Tuning a minibinder against gamma-glutamylcyclotransferase

The target is gamma-glutamylcyclotransferase from Cerasicoccus: MLLHAMSSKSQPRVFVYGTLKPGGYYWHRFCEGRVSNILKAKVKGSLFALPLGYPALVTGDGWVQGYLLTLYDEAVLAGFDMLEDYDPDRCSSENEYERVEVSVYFEDGQAAGSAWAYVMELDRVNQQQGVIIANGDWDVDDPDTLPSLC

The starting design is a 94-residue minibinder: MVSEEDIEFIRKQLERTKGLSPENARRRLKRPVAAVLILYKSQEEYEDVAELARKVLEEKDLKKMESLYKELLELLEEVRKKEKKKKKKKKKKQ

The predicted pose of the binder on its target:
Amino acid sequence: MLLHAMSSKSQPRVFVYGTLKPGGYYWHRFCEGRVSNILKAKVKGSLFALPLGYPALVTGDGWVQGYLLTLYDEAVLAGFDMLEDYDPDRCSSENEYERVEVSVYFEDGQAAGSAWAYVMELDRVNQQQGVIIANGDWDVDDPDTLPSLC
Amino acid sequence: MVSEEDIEFIRKQLERTKGLSPENARRRLKRPVAAVLILYKSQEEYEDVAELARKVLEEKDLKKMESLYKELLELLEEVRKKEKKKKKKKKKKQ
Repeated sequence: MLLHAMSSKSQPRVFVYGTLKPGGYYWHRFCEGRVSNILKAKVKGSLFALPLGYPALVTGDGWVQGYLLTLYDEAVLAGFDMLEDYDPDRCSSENEYERVEVSVYFEDGQAAGSAWAYVMELDRVNQQQGVIIANGDWDVDDPDTLPSLC
Repeated sequence: MVSEEDIEFIRKQLERTKGLSPENARRRLKRPVAAVLILYKSQEEYEDVAELARKVLEEKDLKKMESLYKELLELLEEVRKKEKKKKKKKKKKQ
């Protein structure tokens, strides 16, 4: 049985736009040294700032800026799932984000293929009183310096 | 292994639950604990850290979750101190 050959075929690609971006709080722990490629990219949708201090992508019209990561293996992707509170075997109402496939584009607008992304439904964003980020680009400030929302 | 900076970040999240609904407070606490679980779940010598992190993530009651979260913080500090002592002894014996 060719176990290792099978495990290396799928290097998952993930579009990141929040704390997992270069410079984001979780980058050095979960991405650095675990990705084979990093590209600036964008996806169709809207980006919202949540009161909890991290963003949410809602698919649709508009543009959201971020990075396309190529992960070494499925184990890295499983770590992202845990961080984003996504479990494919759990009722979606129990997940914070859902992992879906999206079309990714280079900065010049040319297609860059498909990748995974963690998204939130618009009604859930609204229930949390999310605020639109008009330029589609979340600032990777230190999470400890979250905006004063009180 | 978590750094001193990581521990301070985790501690600050507990302070930042003030004024949040119970559900949002739980969400704020879950993310850093999930990060701890990911870091330790594959390490046999840190199974106690992983087990406590799982208990925090599974807890639905905010007050109980906060108590378990504080226990996790104490455990992480103990683990960090023990690892620093091991490195000092290893260097001396070389």

The target site includes a greasy patch around Phe30, Gly79, Met82 and Leu83, a loop carrying Pro51 and Leu52, and polar residues such as Thr19, Glu84 and Glu96. The binder lays its second helix across this surface, while its first helix meets target Tyr25 and Arg29. All structures here, and all gains, losses and ties, are computed rather than measured. Each variant is built from and compared with the best design so far, called the parent sequence.

1. Q: What happens when Arg16Tyr, Pro32Lys and Leu39Glu are combined? Binder Arg16, in the first helix, grazes target Leu146; in the second, Pro32 grazes target Tyr26 and Leu39 rests against target Arg29 and Phe30. A: The combination is expected to hurt. Lys32 gains a hydrogen bond to target Tyr26, but Tyr16 has no steady partner and Glu39 loses target Phe30. Putting a charge near that ring may be costly, though no substitution is isolated.

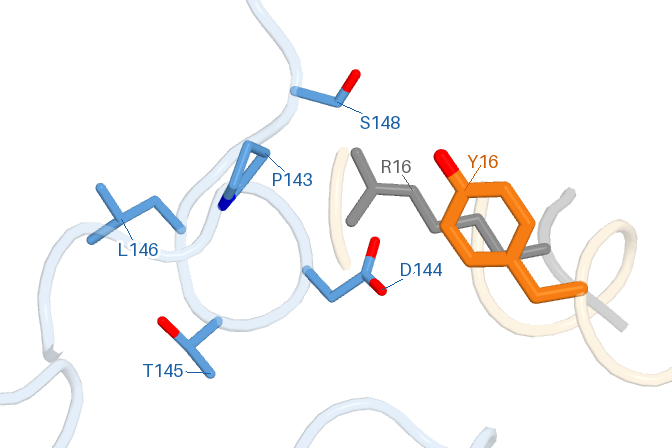
Arg16Tyr, with the old side chain in gray, the new one in orange, and target residues including Asp144 and Leu146 in blue. These views use one predicted model apiece and draw its polar contacts as dashes; the text follows the consensus of the predictions, so the two can differ.

2. Q: How does Ile38Phe fare? This second-helix isoleucine sits against target Phe30, Gly79, Met82 and Leu83. A: It is expected to help greatly, and the variant becomes the parent sequence. The ring keeps target Phe30, Gly79 and Met82 and trades Leu83 for Arg34. Binder Arg31 and Ala34 also settle against target Leu83 and Met82, respectively. A larger, flat side chain probably fills this patch better.

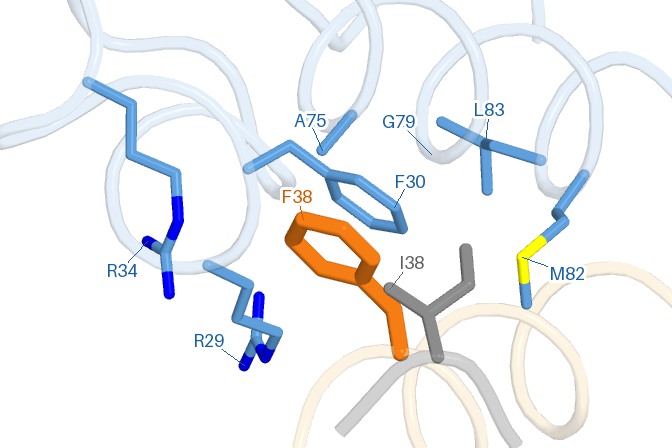
Ile38Phe beside target Phe30, Arg34, Gly79 and Met82.

3. Q: What about Arg27Asn? In the second helix, Arg27 lies against target Leu52 and Glu96, close to the like charge of target Arg124. A: This substitution is expected to hurt. Asparagine keeps only the Glu96 contact, suggesting that arginine's reach is worth more than relief from charge repulsion.

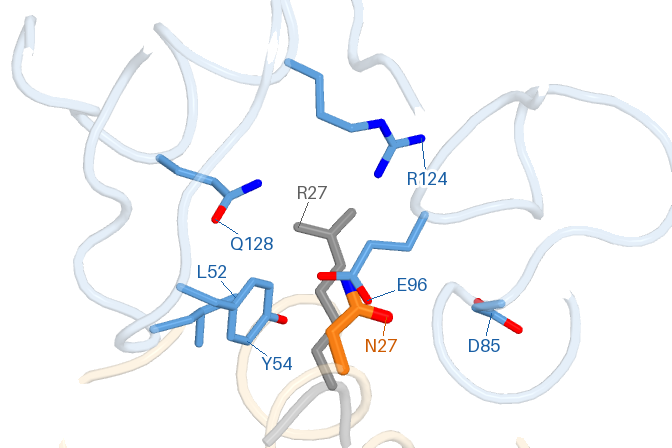
Arg27Asn with target Leu52, Glu96 and Arg124.

4. Q: Binder Asn24, also in the second helix, touches target Leu52. What does Asn24Tyr do? A: Little change is expected, and the parent sequence stays. Tyrosine keeps Leu52 and reaches target Gln128, but the added contact brings no evident benefit.

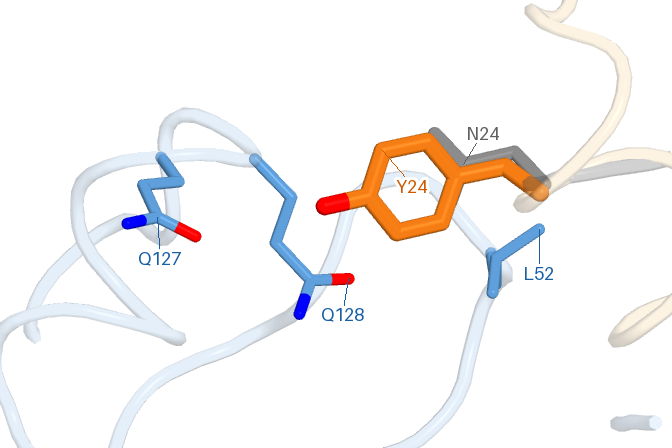
Asn24Tyr near target Leu52 and Gln128.

5. Q: How do Arg31Gln, Phe38Met and Lys60Val fare together? Second-helix Arg31 hydrogen-bonds to target Thr19, forms a salt bridge with Glu84 and lies against Tyr54 and Leu83. Binder Phe38 covers the greasy patch, and Lys60, in a loop, brushes target Glu94. A: They are expected to hurt badly. The binder can no longer be placed reliably on the target. Losing the arginine's network, the ring or both is a plausible cause.

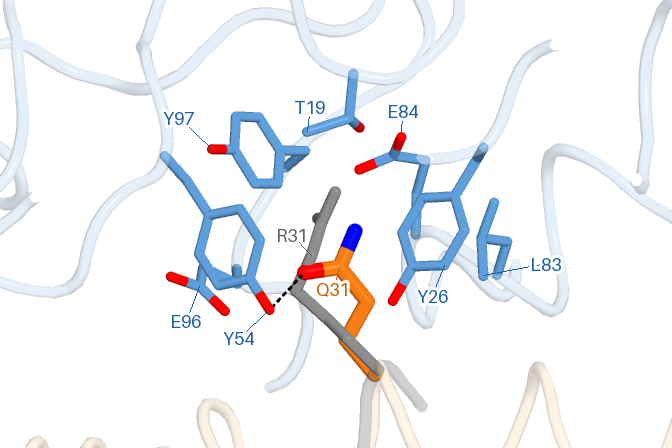
Arg31Gln with target Thr19, Tyr54 and Glu84.

6. Q: What follows from Pro32Met, where the second-helix proline only skims target Tyr26? A: The substitution is expected to hurt severely. Methionine reaches target Pro147, but binder Arg31 loses its hydrogen bond to target Thr19, and binder Phe9 and Arg28 lose their packing against target Tyr25 and Leu52. Proline's compact shape may be what lets its neighbors sit properly.

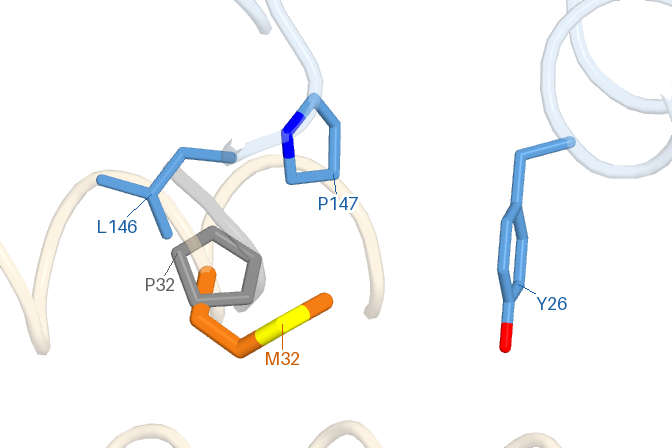
Pro32Met beside target Tyr26, Leu146 and Pro147.

7. Q: Second-helix Ala35 nestles against target Tyr26 and Phe30. What is the effect of Ala35Lys? A: Lysine is expected to hurt a great deal, and no dependable binding arrangement emerges. There is probably too little room beside these aromatic rings for a long, charged side chain.

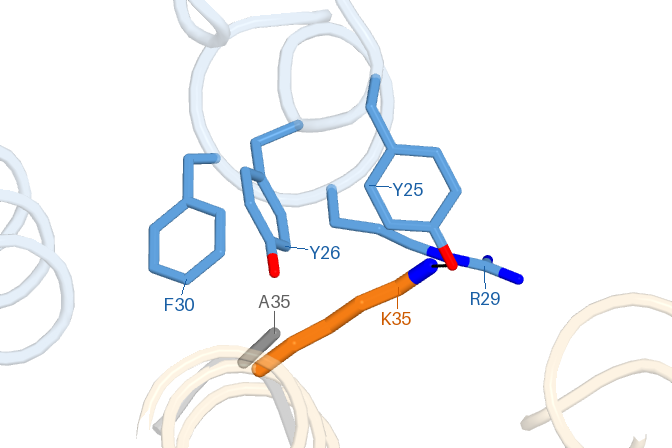
Ala35Lys with target Tyr26, Arg29 and Phe30.

8. Q: What if Arg27Phe replaces the arginine lying against target Leu52 and Glu96? A: The exchange is expected to hurt. The ring touches target Glu96 and Arg124, while both it and binder Asn24 lose Leu52. A new hydrogen bond from binder Arg28 to the backbone of target Pro51 apparently does not compensate.

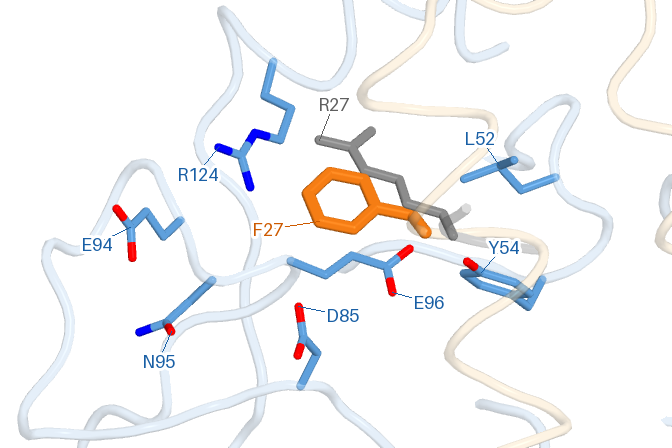
Arg27Phe near target Leu52, Glu96 and Arg124.

9. Q: What comes of Arg31Tyr, Phe38Glu and Leu39Tyr, all in the second helix? Arg31 links target Thr19 and Glu84, Phe38 covers the greasy patch, and Leu39 touches target Arg29. A: Together they are expected to hurt heavily, leaving no trustworthy model of the complex. Removing a salt bridge and bringing a charge to a nonpolar surface could each contribute, but their effects cannot be separated.

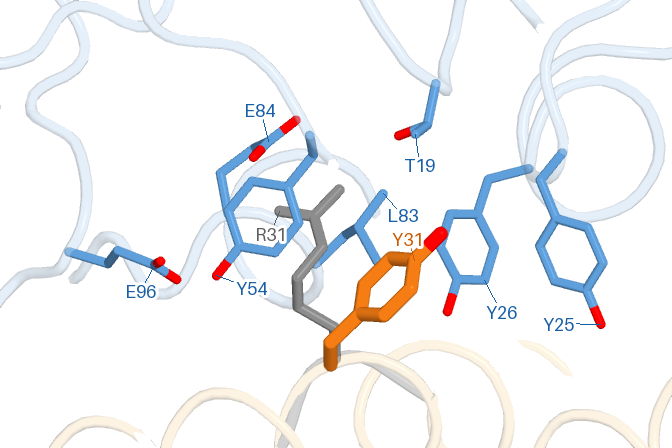
Arg31Tyr, overlaid on the parent sequence's pose, with target Thr19, Tyr54 and Glu84.

10. Q: How does Pro32Phe fare, putting an aromatic ring where proline lightly touches target Tyr26? A: It is expected to hurt sharply. The ring finds target Pro147 and the binder shifts, losing Arg28's packing against target Leu52 and Arg31's hydrogen bond to target Thr19. Methionine causes those losses too, so bulk here likely displaces the helix.

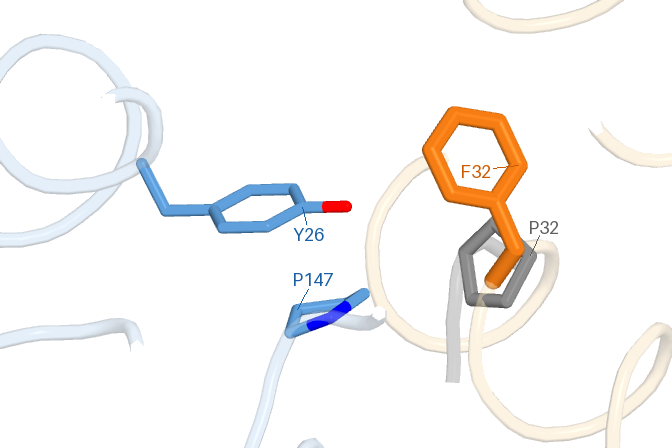
Pro32Phe with target Tyr26 and Pro147.

11. Q: What does Arg31Gly do alone, removing the side chain that meets target Thr19, Tyr54, Leu83 and Glu84? A: This is expected to hurt greatly. Glycine only grazes target Tyr26 and Leu83, and a new salt bridge from binder Arg27 to target Glu96 does not rescue it. Arg31 looks like an anchor, although glycine may also destabilize the helix.

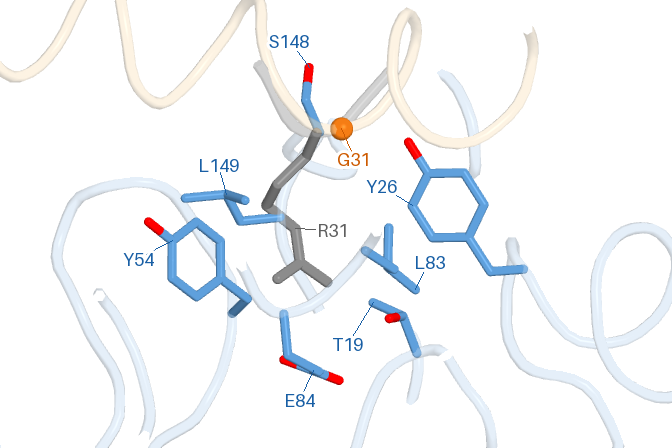
Arg31Gly among target Thr19, Tyr54, Leu83 and Glu84.

12. Q: What about Asp6Phe, Arg16Leu and Phe38Leu? In the first helix, Asp6 hydrogen-bonds to target Tyr25 and pairs with target Arg29, while Arg16 bonds to the backbone of target Asp144. Phe38 occupies the greasy patch. A: The set is expected to hurt badly. The binder shifts, Phe6 merely brushes target Tyr25 and Tyr26, and Leu16 has no steady contact. Leu38 touches target Gly79, Met82 and Leu83 but misses Phe30 and Arg34. Both the lost polar bonds and the lost ring may matter.

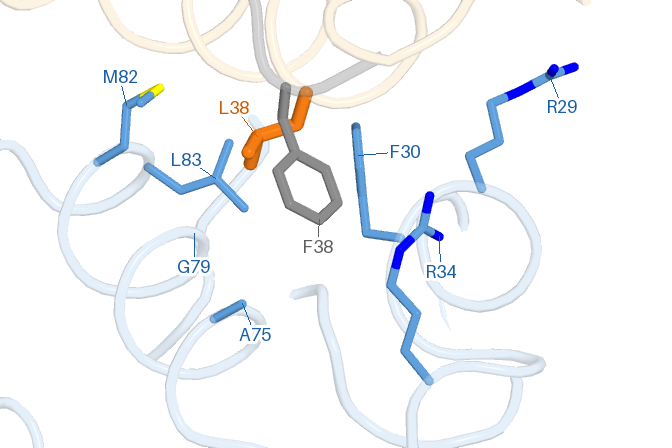
Phe38Leu with target Phe30, Gly79, Met82 and Leu83.

13. Q: What happens with Arg27Pro, at the position touching target Leu52 and Glu96? A: Proline is expected to hurt severely. It retains only Glu96, and binder Asn24 also leaves Leu52. Proline lacks the backbone hydrogen that helices use for bonding, which may explain why it does worse than asparagine or phenylalanine here.

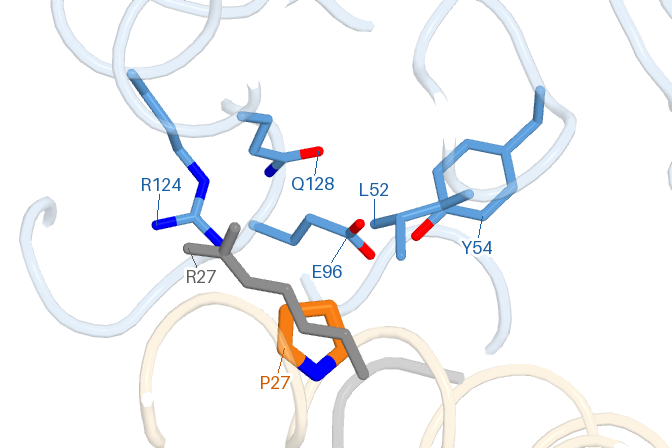
Arg27Pro beside target Leu52, Glu96 and Arg124.

14. Q: Second-helix Arg28 leans on target Leu52 and hydrogen-bonds to its backbone. How does Arg28Tyr fare? A: The variant is expected to hurt. Tyrosine still touches Leu52 but loses the hydrogen bond, and binder Asn24 and Arg27 both come off that leucine. The rigid ring may crowd them away.

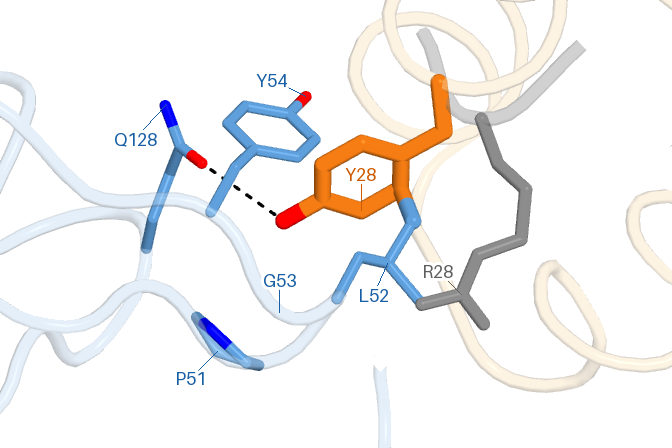
Arg28Tyr with target Pro51, Leu52 and Gly53.

15. Q: And Arg28Leu, replacing the same arginine at target Leu52? A: Leucine is expected to help, and it joins Phe38 in the parent sequence. It gives up the hydrogen bond but stays against Leu52, with no contacts lost elsewhere. A medium-sized nonpolar side chain probably suits this spot better than a long, charged one.

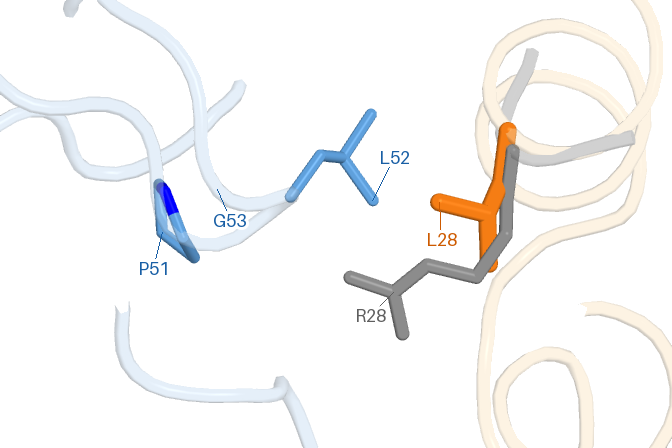
Arg28Leu with target Pro51, Leu52 and Gly53.

16. Q: What does Leu28Ser do to this leucine's pairing with target Leu52? A: Serine is expected to hurt a great deal. It only skims target Leu52 and Tyr54. Binder Asn24 and Arg27 lose Leu52 as well, and binder Ala34 loses target Met82. This supports the idea that position 28 needs enough nonpolar surface to seat the helix.

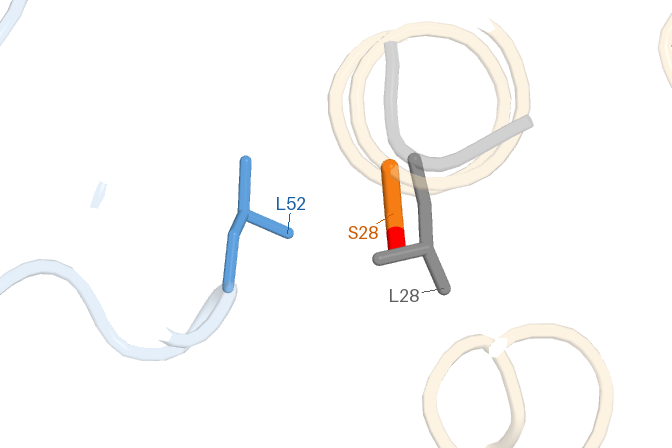
Leu28Ser next to target Leu52.

17. Q: How do Leu20Phe, Lys41Met and Ser42Asn fare together? Loop residue Leu20 grazes target Leu52 and Leu149, second-helix Lys41 rests on target Met82, and loop residue Ser42 has no steady contact. A: They are expected to help, and all three are carried forward. Phe20 lies against target Pro51 and Leu52 as binder Asn24 leaves Leu52. Met41 keeps target Met82, and Asn42 finds no lasting partner. Better nonpolar packing is a likely reason, but no single substitution can take the credit.

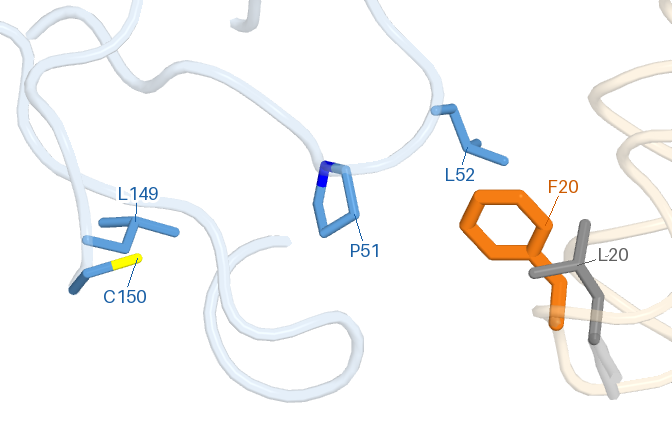
Leu20Phe near target Pro51, Leu52 and Leu149.

The best design overall carries Leu20Phe, Arg28Leu, Ile38Phe, Lys41Met and Ser42Asn. It is predicted to be far better than the start, with a confidently modelled interface.

Its sequence is: MVSEEDIEFIRKQLERTKGFSPENARRLLKRPVAAVLFLYMNQEEYEDVAELARKVLEEKDLKKMESLYKELLELLEEVRKKEKKKKKKKKKKQ

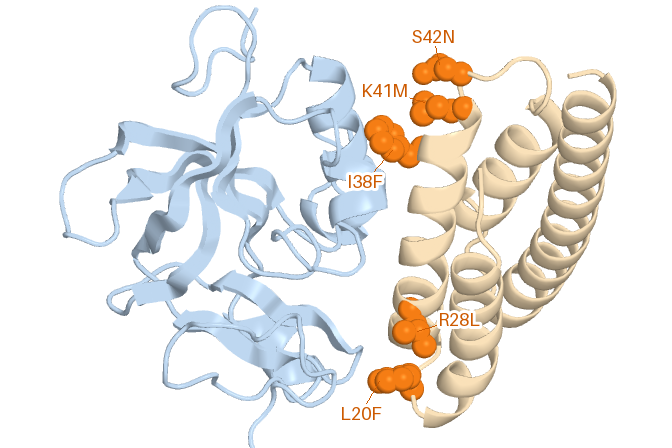
The whole final complex, with the target in pale blue, the binder in pale orange and side chains that differ from the start as orange spheres.

For this target, the predictions favor a helix with a polar anchor between two nonpolar contact areas. Binder Arg31 supplies the anchor, bonding to target Thr19 and Glu84. On one side, phenylalanine at binder position 38 suits the patch around target Phe30 and Met82. On the other, leucine at position 28 suits target Leu52 better than arginine, tyrosine or serine. Binder Phe20 and Met41 sit on these same areas, though they are supported only as a group with Asn42.

The predictions also favor keeping binder Arg27, despite the nearby positive charge, and the compact Pro32 and Ala35. Binder Asp6 and Leu39 seem worth keeping, but are changed only in combinations. The things to avoid are bulk at position 32, a long charged side chain at 35, proline at 27 and the loss of Arg31. New contacts at the edge of the site are not expected to help when they cost the central ones.